Interviewer: What surface does this antibody Fv cover?

Designer: A face built mostly of strands, with adjoining loops, on a DUF2007 domain-containing protein from Myxococcota. Every structure and binding effect described here is a computational prediction, not a measurement.

Interviewer: The target sequence is: MREAPLPTRAPVPACIHPQTFKYFFHRDTVTELWRRLAERYGTLKMNGAFRMMEIEGEHFFLRSVIGGNPITVIRKRSCTDAAIAELHAIFGYEGPP

The starting Fv is: VH: QVQLQESGPGLVKPSETLSLTCTVSGFSFGDHFDHWVRQAPGKGLEWLGVIGSGGETNYNTPFTSRLTISVDTSKNQFSLKLSSVTAADTAVYYCARMEFLLDTHWGQGTLVTVSS VL: EIVLTQSPDFQSVTPKEKVTITCRASQSVNTNLHWYQQKPDQSPKLLIKHANELASGIPSRFSGSGSGTDFTLTINSLEAEDAATYYCQQLESFPLTFGQGTKLEIK

In silico complex, binder last:
């Protein structure tokens, strides 16, 4: 058995921050990923009725449906390439910021 | 800066259909949920239903047979139709937009009276 | 359907005092509970989101606490402008429901 496939991303149009992307992960890795994201970036908030989950970080929001995949990254004005590079390292995403 | 305004007839005859439109102005991104809530005179708030930005709906149980919530994205509007009204449907009707888990913006409300 | 029961239904209070309003859910709503303030002839105004998060523009004398089934709204040094009806709302499960309301008056 080999390593899980690498995450991929797709752009989300019509955002204030045009570099908003959805990141798609293998189901076997995503639960542990959310634990790491919550440890690093902030409290995980969940809503059962609307089936949504979110972490508000200093530089971006991390949003998903219940299940945690895909993850939408919405960048704040304070966001830097360095902040995204750190996030990408946690994601295991190898593309540009 | 999101603003909501209810519009529609203030008087509706029994057995007819109550029809309201909420016009949303200002700038709004991403997923959102559009609600209708009503308040009978001197009473508490009653949630009627919701339509998500993807068009999915959920209605409060007593209203499932009479209530329709719909959206017109080209006009940034959503609407309420409540059929077969009675005097018990007399209330102030509020529209509200919930941005995903952050804030909810309310219209100022419109009184609808059901009377002959 | 999740029933929210507020206590008290009505309270007459003196300015500068601490006011506590409770909301009890018939089953767990985790932290998916909001508090609203409604003044006469006005629309509801969001005070607290997600049990304990102060909404934008709301004075720091307001706070919320609780999780699961038992929730509290606290007004820490009441002001005259705080005379209103307060509602809790759960967002854990459809249908969304409101508490019956707590009316605060200034004595």
């Amino acid at each position: 058995m080999r390593e899980a496939p690498l995450p991929t991303r797709a752009p989300v149009p019509a955002c204030i921050h045009p570099q908003t992307f959805k990141y798609f992960f293998h189901r076997d890795t995503v639960t542990e990923l959310w634990r790491r994201l919550a440890e690093r970036y902030g409290t995980l908030k969940m809503n059962g009725a609307f089936r949504m989950m979110e972490i508000e970080g200093e530089h971006f929001f991390l949003r998903s449906v219940i299940g945690g995949n895909p993850i939408t990254v919405i960048r704040k004005r304070s966001c830097t390439d360095a902040a995204i590079a750190e996030l990408h390292a946690i994601f295991g995403y190898e593309g540009p910021p | 800066q999101v603003q909501l305004q209810e519009s529609g007839p203030g008087l509706v005859k029994p057995s007819e259909t109550l029809s309201l439109t909420c016009t949303v102005s200002g700038f709004s991104f991403g997923d959102h949920f559009d609600h209708w809530v009503r308040q009978a005179p001197g009473k508490g708030l009653e949630w009627l239903g919701v339509i998500g930005s993807g068009g999915e709906t959920n209605y409060n149980t007593p209203f499932t047979s009479r209530l329709t919530i719909s959206v017109d994205t080209s006009k940034n509007q959503f609407s309420l139709k409540l059929s077969s009204v009675t005097a018990a449907d007399t209330a102030v009707y509020y529209c509200a937009r919930m941005e995903f888990l952050l804030d909810t913006h309310w219209g100022q409300g419109t009184l609808v009276t059901v009377s002959s | 359907e999740i029933v929210l029961t507020q206590s008290p239904d009505f309270q007459s209070v003196t300015p500068k005092e601490k006011v506590t309003i409770t909301c009890r859910a018939s089953q767990s709503v985790n932290t998916n509970l909001h508090w609203y303030q409604q003044k006469p002839d006005q629309s509801p105004k969001l005070l607290i989101k997600h049990a304990n998060e102060l909404a934008s523009g709301i004075p720091s004398r307001f706070s919320g606490s609780g999780s699961g089934t038992d929730f509290t709204l606290t007004i820490n040094s009441l002001e005259a402008e705080d005379a209103a009806t307060y509602y809790c709302q759960q967002l854990e499960s459809f249908p969304l429901t409101f508490g019956q309301g707590t009316k605060l008056e200034i004595k």

Numbering is sequential along each chain. Where do they meet?

Designer: Target F50 lies against heavy F33, H35 and M98 and light F94 and L96. Target N47 hydrogen-bonds to the light chain, and target K45 forms a salt bridge with light E53. Antibody residues are labelled heavy or light, and each step is compared with the parent, the best design so far.

Interviewer: Does light L91Y/L96Y compromise recognition of the target?

Designer: Yes, predicted recognition suffers, and the parent stays. In the parent's CDR-L3, the light L91 backbone hydrogen-bonds to target N47, and light L96 rests against target F50. The variant cannot be placed reliably. Two larger, more polar rings may crowd this corner, but neither can be blamed individually.

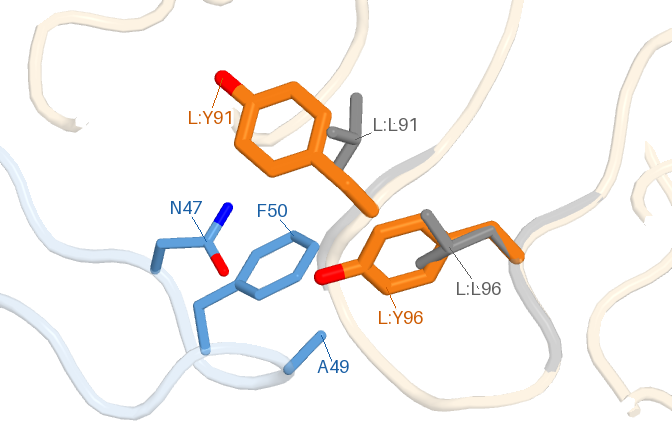
Light L91Y/L96Y laid onto the parent's pose near target N47, A49 and F50, with old side chains gray, new ones orange and target residues blue. Dashes in these pictures mark polar contacts in a single prediction; the description keeps to bonds found in a majority of the models.

Interviewer: Is heavy F100R with light H50E/L91T an upgrade or a downgrade?

Designer: A predicted downgrade, so it is dropped. In the parent, heavy F100 in CDR-H3 grazes target E54 and R63, light H50 in CDR-L2 grazes target K45, and light L91 bonds to target N47. Two new charges arrive beside an already charged surface, but without a dependable model of the complex the cause stays open.

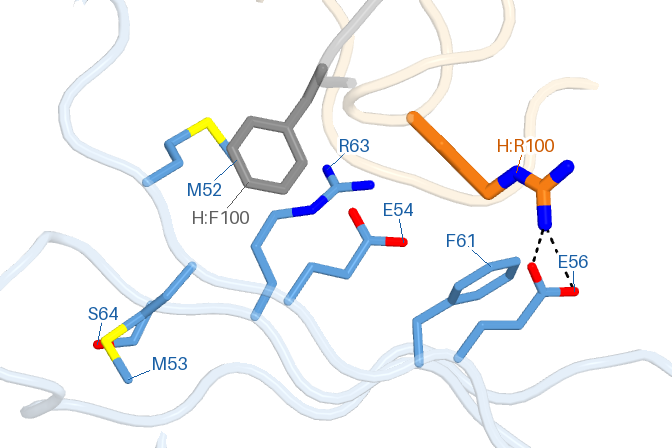
Heavy F100R, with target residues including E54, F61 and R63.

Interviewer: If we make heavy G30D, do we lose affinity?

Designer: No, we are predicted to gain it, and this becomes the parent. The CDR-H1 glycine has no consistent contact, while the aspartate just reaches target V12 and K22. Heavy D31 gains a backbone hydrogen bond to target R63, although light N32 and E92 each give up a contact. A negative charge near the lysine may help, or replacing glycine may steady the loop.

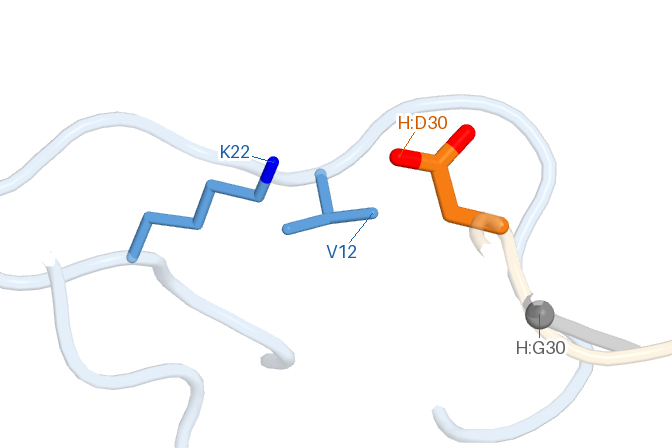
Heavy G30D beside target V12 and K22.

Interviewer: Does heavy F27M with light L91F/F94I enhance binding?

Designer: No, computed binding is about the same, and the parent stays. Heavy M27 still covers target I16, and light I94 still covers target A49 and F50, suggesting that other hydrophobic side chains can serve there. Light F91 leans on target N47, its backbone now bonding to target G48 and A49. Heavy D31 gains a salt bridge to target K22, while light N32 loses its hydrogen bond to target N47.

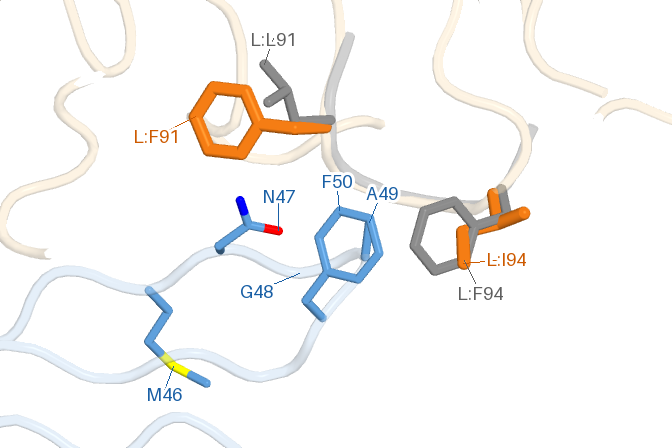
Light L91F/F94I along target M46 to F50, with the parent laid onto the new pose.

Interviewer: Does light L91I compromise recognition?

Designer: No, predicted recognition is essentially unaffected, and the substitution is not kept. Isoleucine retains the hydrogen bond to target N47, plausibly because it comes from the backbone. Leucine's contact with target F50 goes, while light E92 regains a backbone bond to target A49.

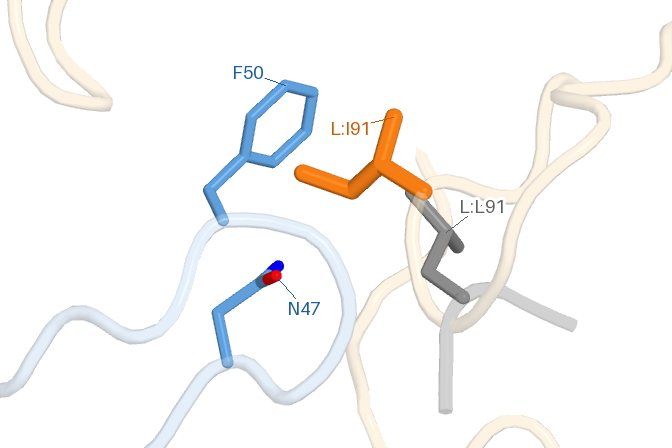
Light L91I beside target N47 and F50.

Interviewer: For binding, is heavy F100Y an upgrade or a downgrade?

Designer: Neither; it is modelled as a sideways move, so the parent stands. In this parent the phenylalanine sits against target F61, R63 and I74, whereas tyrosine meets target M52 and R63. The ring seems to trade one nonpolar neighbourhood for another, with no evident benefit from the hydroxyl.

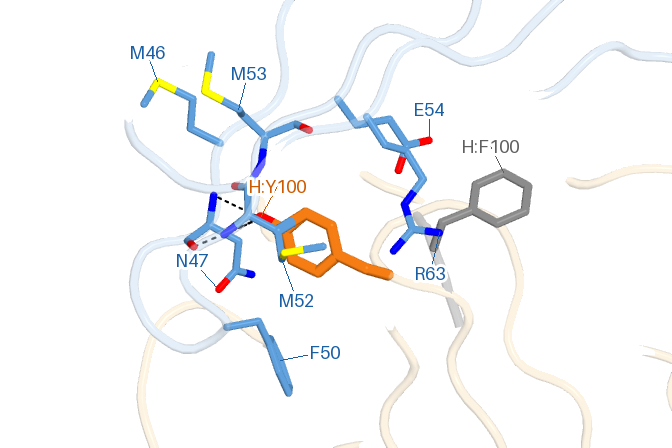
Heavy F100Y, with target residues including M52, E54 and R63.

Interviewer: If we make heavy S28R with light L91I, do we lose affinity?

Designer: No, predicted affinity rises, and both enter the parent. Heavy S28 in CDR-H1 has no lasting contact, but the longer arginine brushes target A14, I16 and H17. Light I91 again keeps its bond to target N47 and loses contact with target F50. Since it is neutral alone, the arginine probably supplies the gain, though such faint contacts explain little.

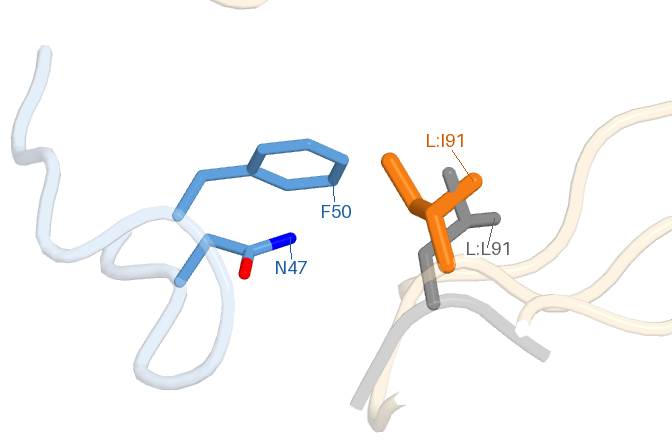
Light L91I with target N47 and F50.

Interviewer: Does heavy F33L/M98V/L101I enhance binding?

Designer: No, it sharply reduces predicted binding and is dropped. In the parent, heavy F33 covers target F50 and M52, heavy M98 also meets target F50, and heavy L101 lies along target E54. The variant has no trustworthy placement. Shrinking two side chains around the same target ring may undo a hydrophobic cluster, though the substitutions are not separated.

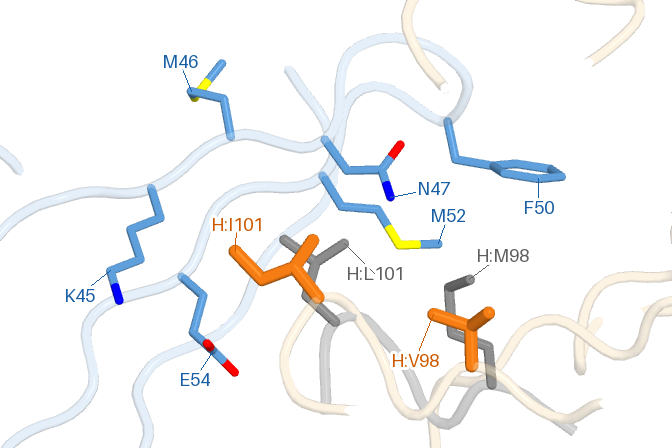
Heavy M98V/L101I, with target residues including F50, M52 and E54.

Interviewer: Does heavy L102Y compromise recognition?

Designer: No, modelled recognition holds level, and the parent is unchanged. This CDR-H3 leucine contacts target F61, while tyrosine only skims target K45 and E54. Heavy F100 switches from target M52 to target F61 and I74, which may compensate.

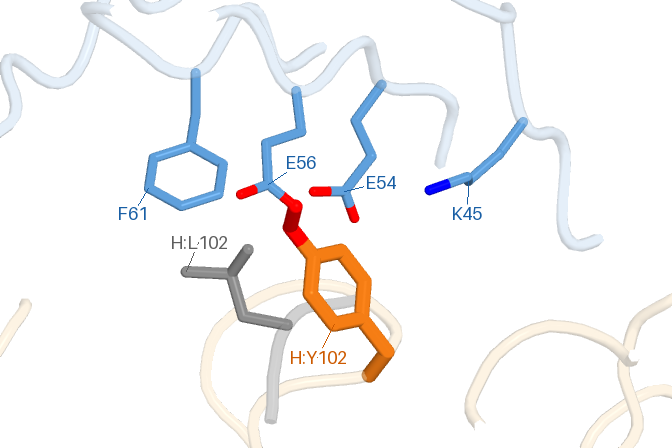
Heavy L102Y near target K45, E54, E56 and F61, with the parent laid onto the new pose.

Interviewer: Is light E53Q an upgrade or a downgrade?

Designer: Neither, by prediction, so the glutamate stays. It forms a salt bridge from CDR-L2 to target K45 but also sits near the negative target E56. Glutamine touches both only faintly. Removing an attraction and a repulsion together plausibly cancels out.

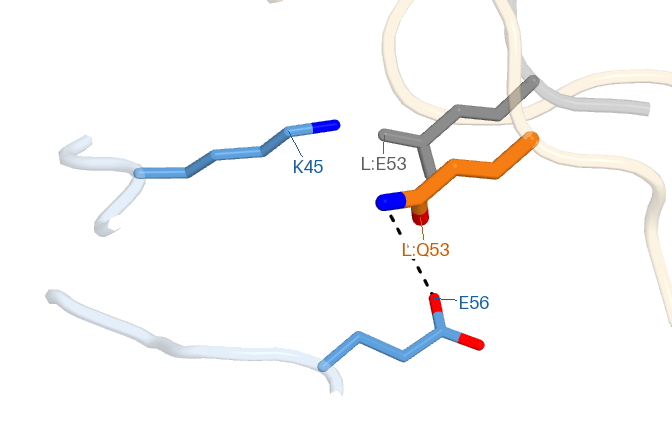
Light E53Q beside target K45 and E56.

Interviewer: If we make heavy F29Q/M98Y, do we lose affinity?

Designer: Yes, computed affinity falls, and we keep the parent. Heavy F29 in CDR-H1 presses against target R63 and I74, which the polar glutamine hardly reaches. Heavy Y98 meets target F50 more loosely than methionine does. Heavy F33 also loses target M52, and light L96 loses target F50. Looser hydrophobic packing at either site could be responsible.

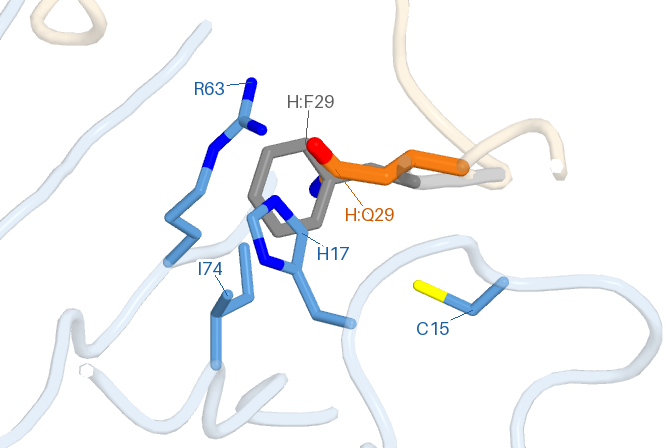
Heavy F29Q with target C15, H17, R63 and I74.

Interviewer: Does heavy D30L enhance binding?

Designer: No, expected binding is about unaltered, and the aspartate stays. Its salt bridge to target K22 in this parent disappears, and leucine finds no steady partner, while heavy R28 settles against target I16. The bridge therefore looks dispensable, and the earlier gain here may owe more to replacing glycine than to charge.

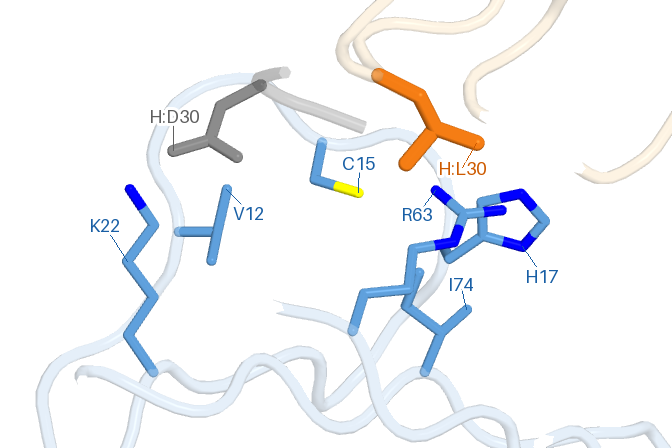
Heavy D30L, with target residues including V12, K22 and R63.

Interviewer: Does heavy F33Y/L102Y compromise recognition?

Designer: No, predicted recognition is much the same, and the parent remains. Heavy Y33 keeps target F50 but lets go of target M52, and heavy Y102 lies against target K45 instead of F61. Keeping an aromatic ring against target F50 may be what makes the change at heavy 33 tolerable.

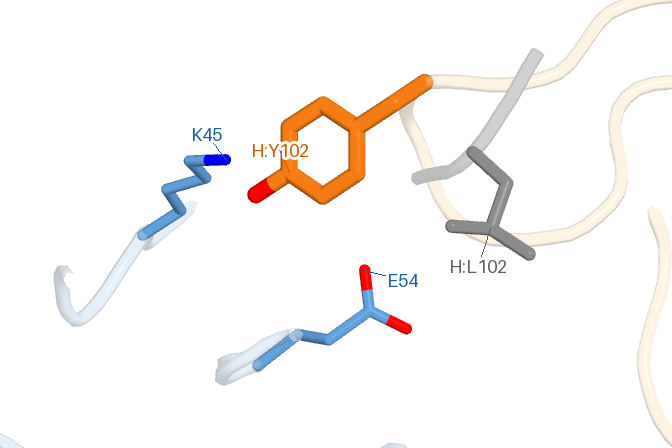
Heavy L102Y near target K45 and E54, with the parent laid onto the new pose.

Interviewer: Is heavy F29W/F100I/L102D an upgrade or a downgrade?

Designer: A large predicted downgrade, so it is dropped. Heavy W29 keeps target I74 but loses target R63, heavy I100 retains only a glancing contact with target M52, and heavy D102 gives up target F61. The whole antibody shifts. Aspartate may be unwelcome near target E54 and E56, but the altered bulk at the other positions could matter as much.

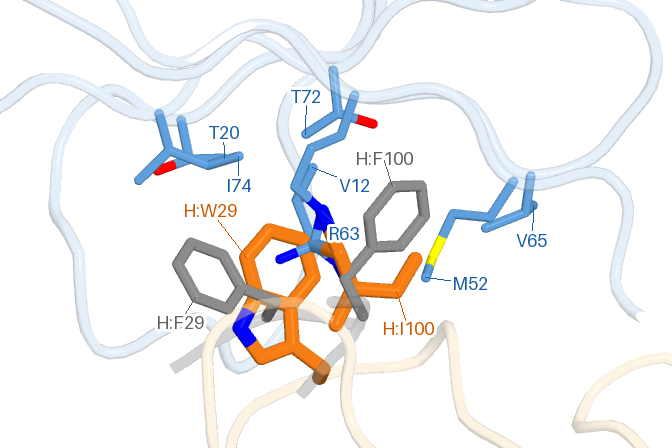
Heavy F29W/F100I, with target residues including M52, R63, V65 and I74.

Interviewer: If we make heavy F29Y/D30M/F33L, do we lose affinity?

Designer: Yes, predicted affinity falls steeply, and the parent stays. These CDR-H1 positions normally engage target R63 and I74, K22, and F50 and M52, respectively; the variant's contacts cannot be assigned reliably. Heavy F33L now appears in two severe losses, which makes it a suspect, though it is not isolated in either.

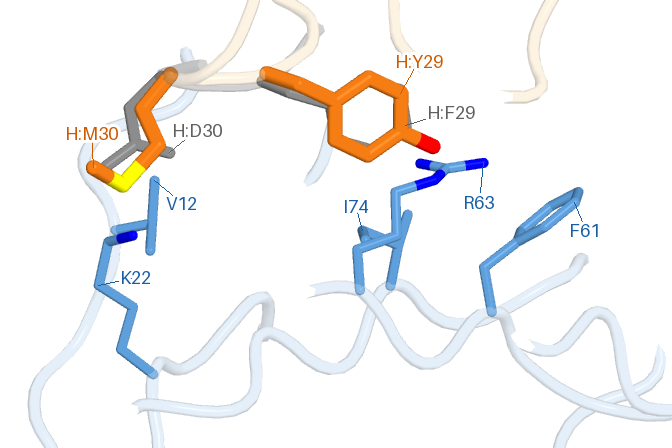
Heavy F29Y/D30M laid onto the parent's pose, with target residues including K22, R63 and I74.

Interviewer: Does heavy L101I with light I91R enhance binding?

Designer: No, it reduces modelled binding and is set aside. Heavy I101 spreads from target E54 to K45, N47, M52 and M53, so broader contact does not guarantee improvement. Light R91 loses the backbone bond to target N47, and heavy L102 loses target F61. A long, charged side chain may fit poorly at light 91, though either substitution could contribute.

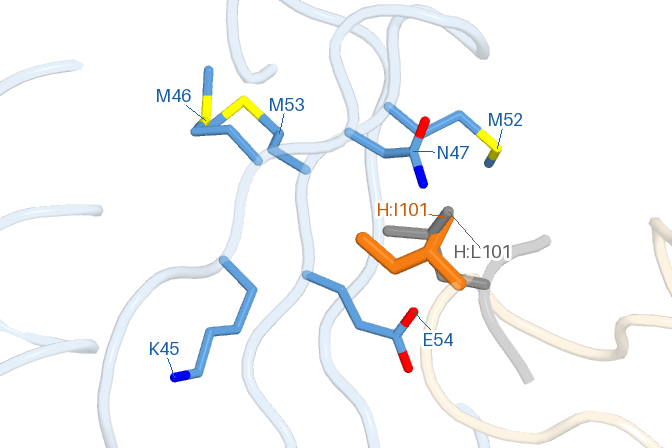
Heavy L101I, with target residues including K45, N47, M52 and E54.

Interviewer: Does heavy F29L/L102Y/D103I compromise recognition?

Designer: No, predicted recognition improves greatly, and all three are kept. Heavy L29 holds target I74 but releases target R63. Heavy Y102 only skirts target E54, E56 and F61, and heavy 103 has no steady contact before or after. The gains appear nearby in CDR-H3: heavy E99 and L101 make backbone hydrogen bonds to target R63 and E54, respectively, and heavy F100 moves from target M52 to F61.

Heavy L102Y is neutral alone, so at least one of its companions seems necessary. A smaller residue at heavy 29, or removing the charge at heavy 103, may let CDR-H3 settle against the strands.

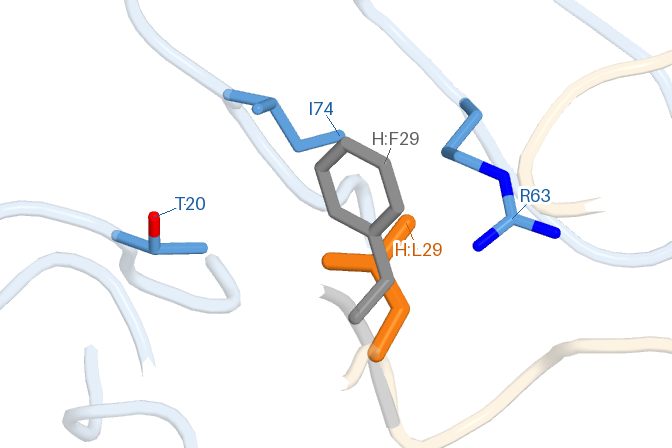
Heavy F29L with target T20, R63 and I74.

Interviewer: Which design comes out best overall?

Designer: That one, with predicted binding far better than the start. It carries heavy S28R/F29L/G30D/L102Y/D103I and light L91I: VH: QVQLQESGPGLVKPSETLSLTCTVSGFRLDDHFDHWVRQAPGKGLEWLGVIGSGGETNYNTPFTSRLTISVDTSKNQFSLKLSSVTAADTAVYYCARMEFLYITHWGQGTLVTVSS VL: EIVLTQSPDFQSVTPKEKVTITCRASQSVNTNLHWYQQKPDQSPKLLIKHANELASGIPSRFSGSGSGTDFTLTINSLEAEDAATYYCQQIESFPLTFGQGTKLEIK

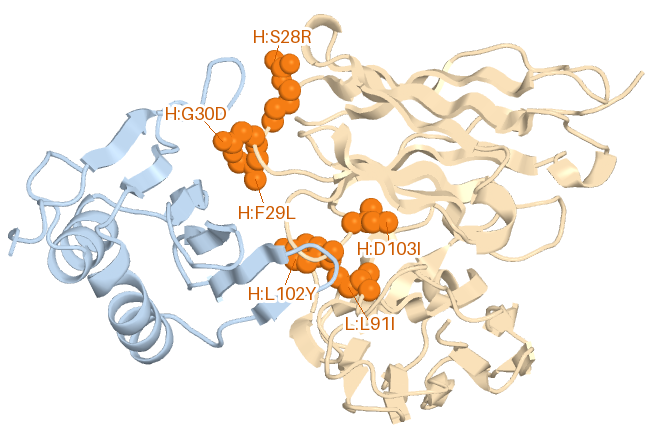
The final complex, with the target pale blue, the antibody pale orange and side chains that differ from the start as orange spheres.

Interviewer: What does this target want from a binder?

Designer: The predictions favor a hydrophobic enclosure for target F50, built from heavy F33, H35 and M98 and light I91, F94 and L96. Heavy 33 appears to need an aromatic ring, while light 94 tolerates isoleucine. At light 91, leucine, isoleucine and phenylalanine all allow backbone bonding to the target.

Across the strands, they favor an aromatic heavy 100 by target F61, R63 and I74, with leucine at heavy 29 and 101 and CDR-H3 backbone bonds to target E54 and R63. A hydrophobic heavy 27 covers target I16, preferably with arginine at heavy 28 and aspartate or leucine at heavy 30. Salt bridges join heavy D30 and D31 to target K22, light E53 to target K45 and light K49 to target E56, though those from heavy D30 and light E53 each look expendable.

The predictions disfavor combinations that shrink the side chains around target F50, remove the ring at heavy 100, or put polar or charged residues at heavy 29 or light 91. Each of those warnings comes from substitutions made together, so none singles out one residue.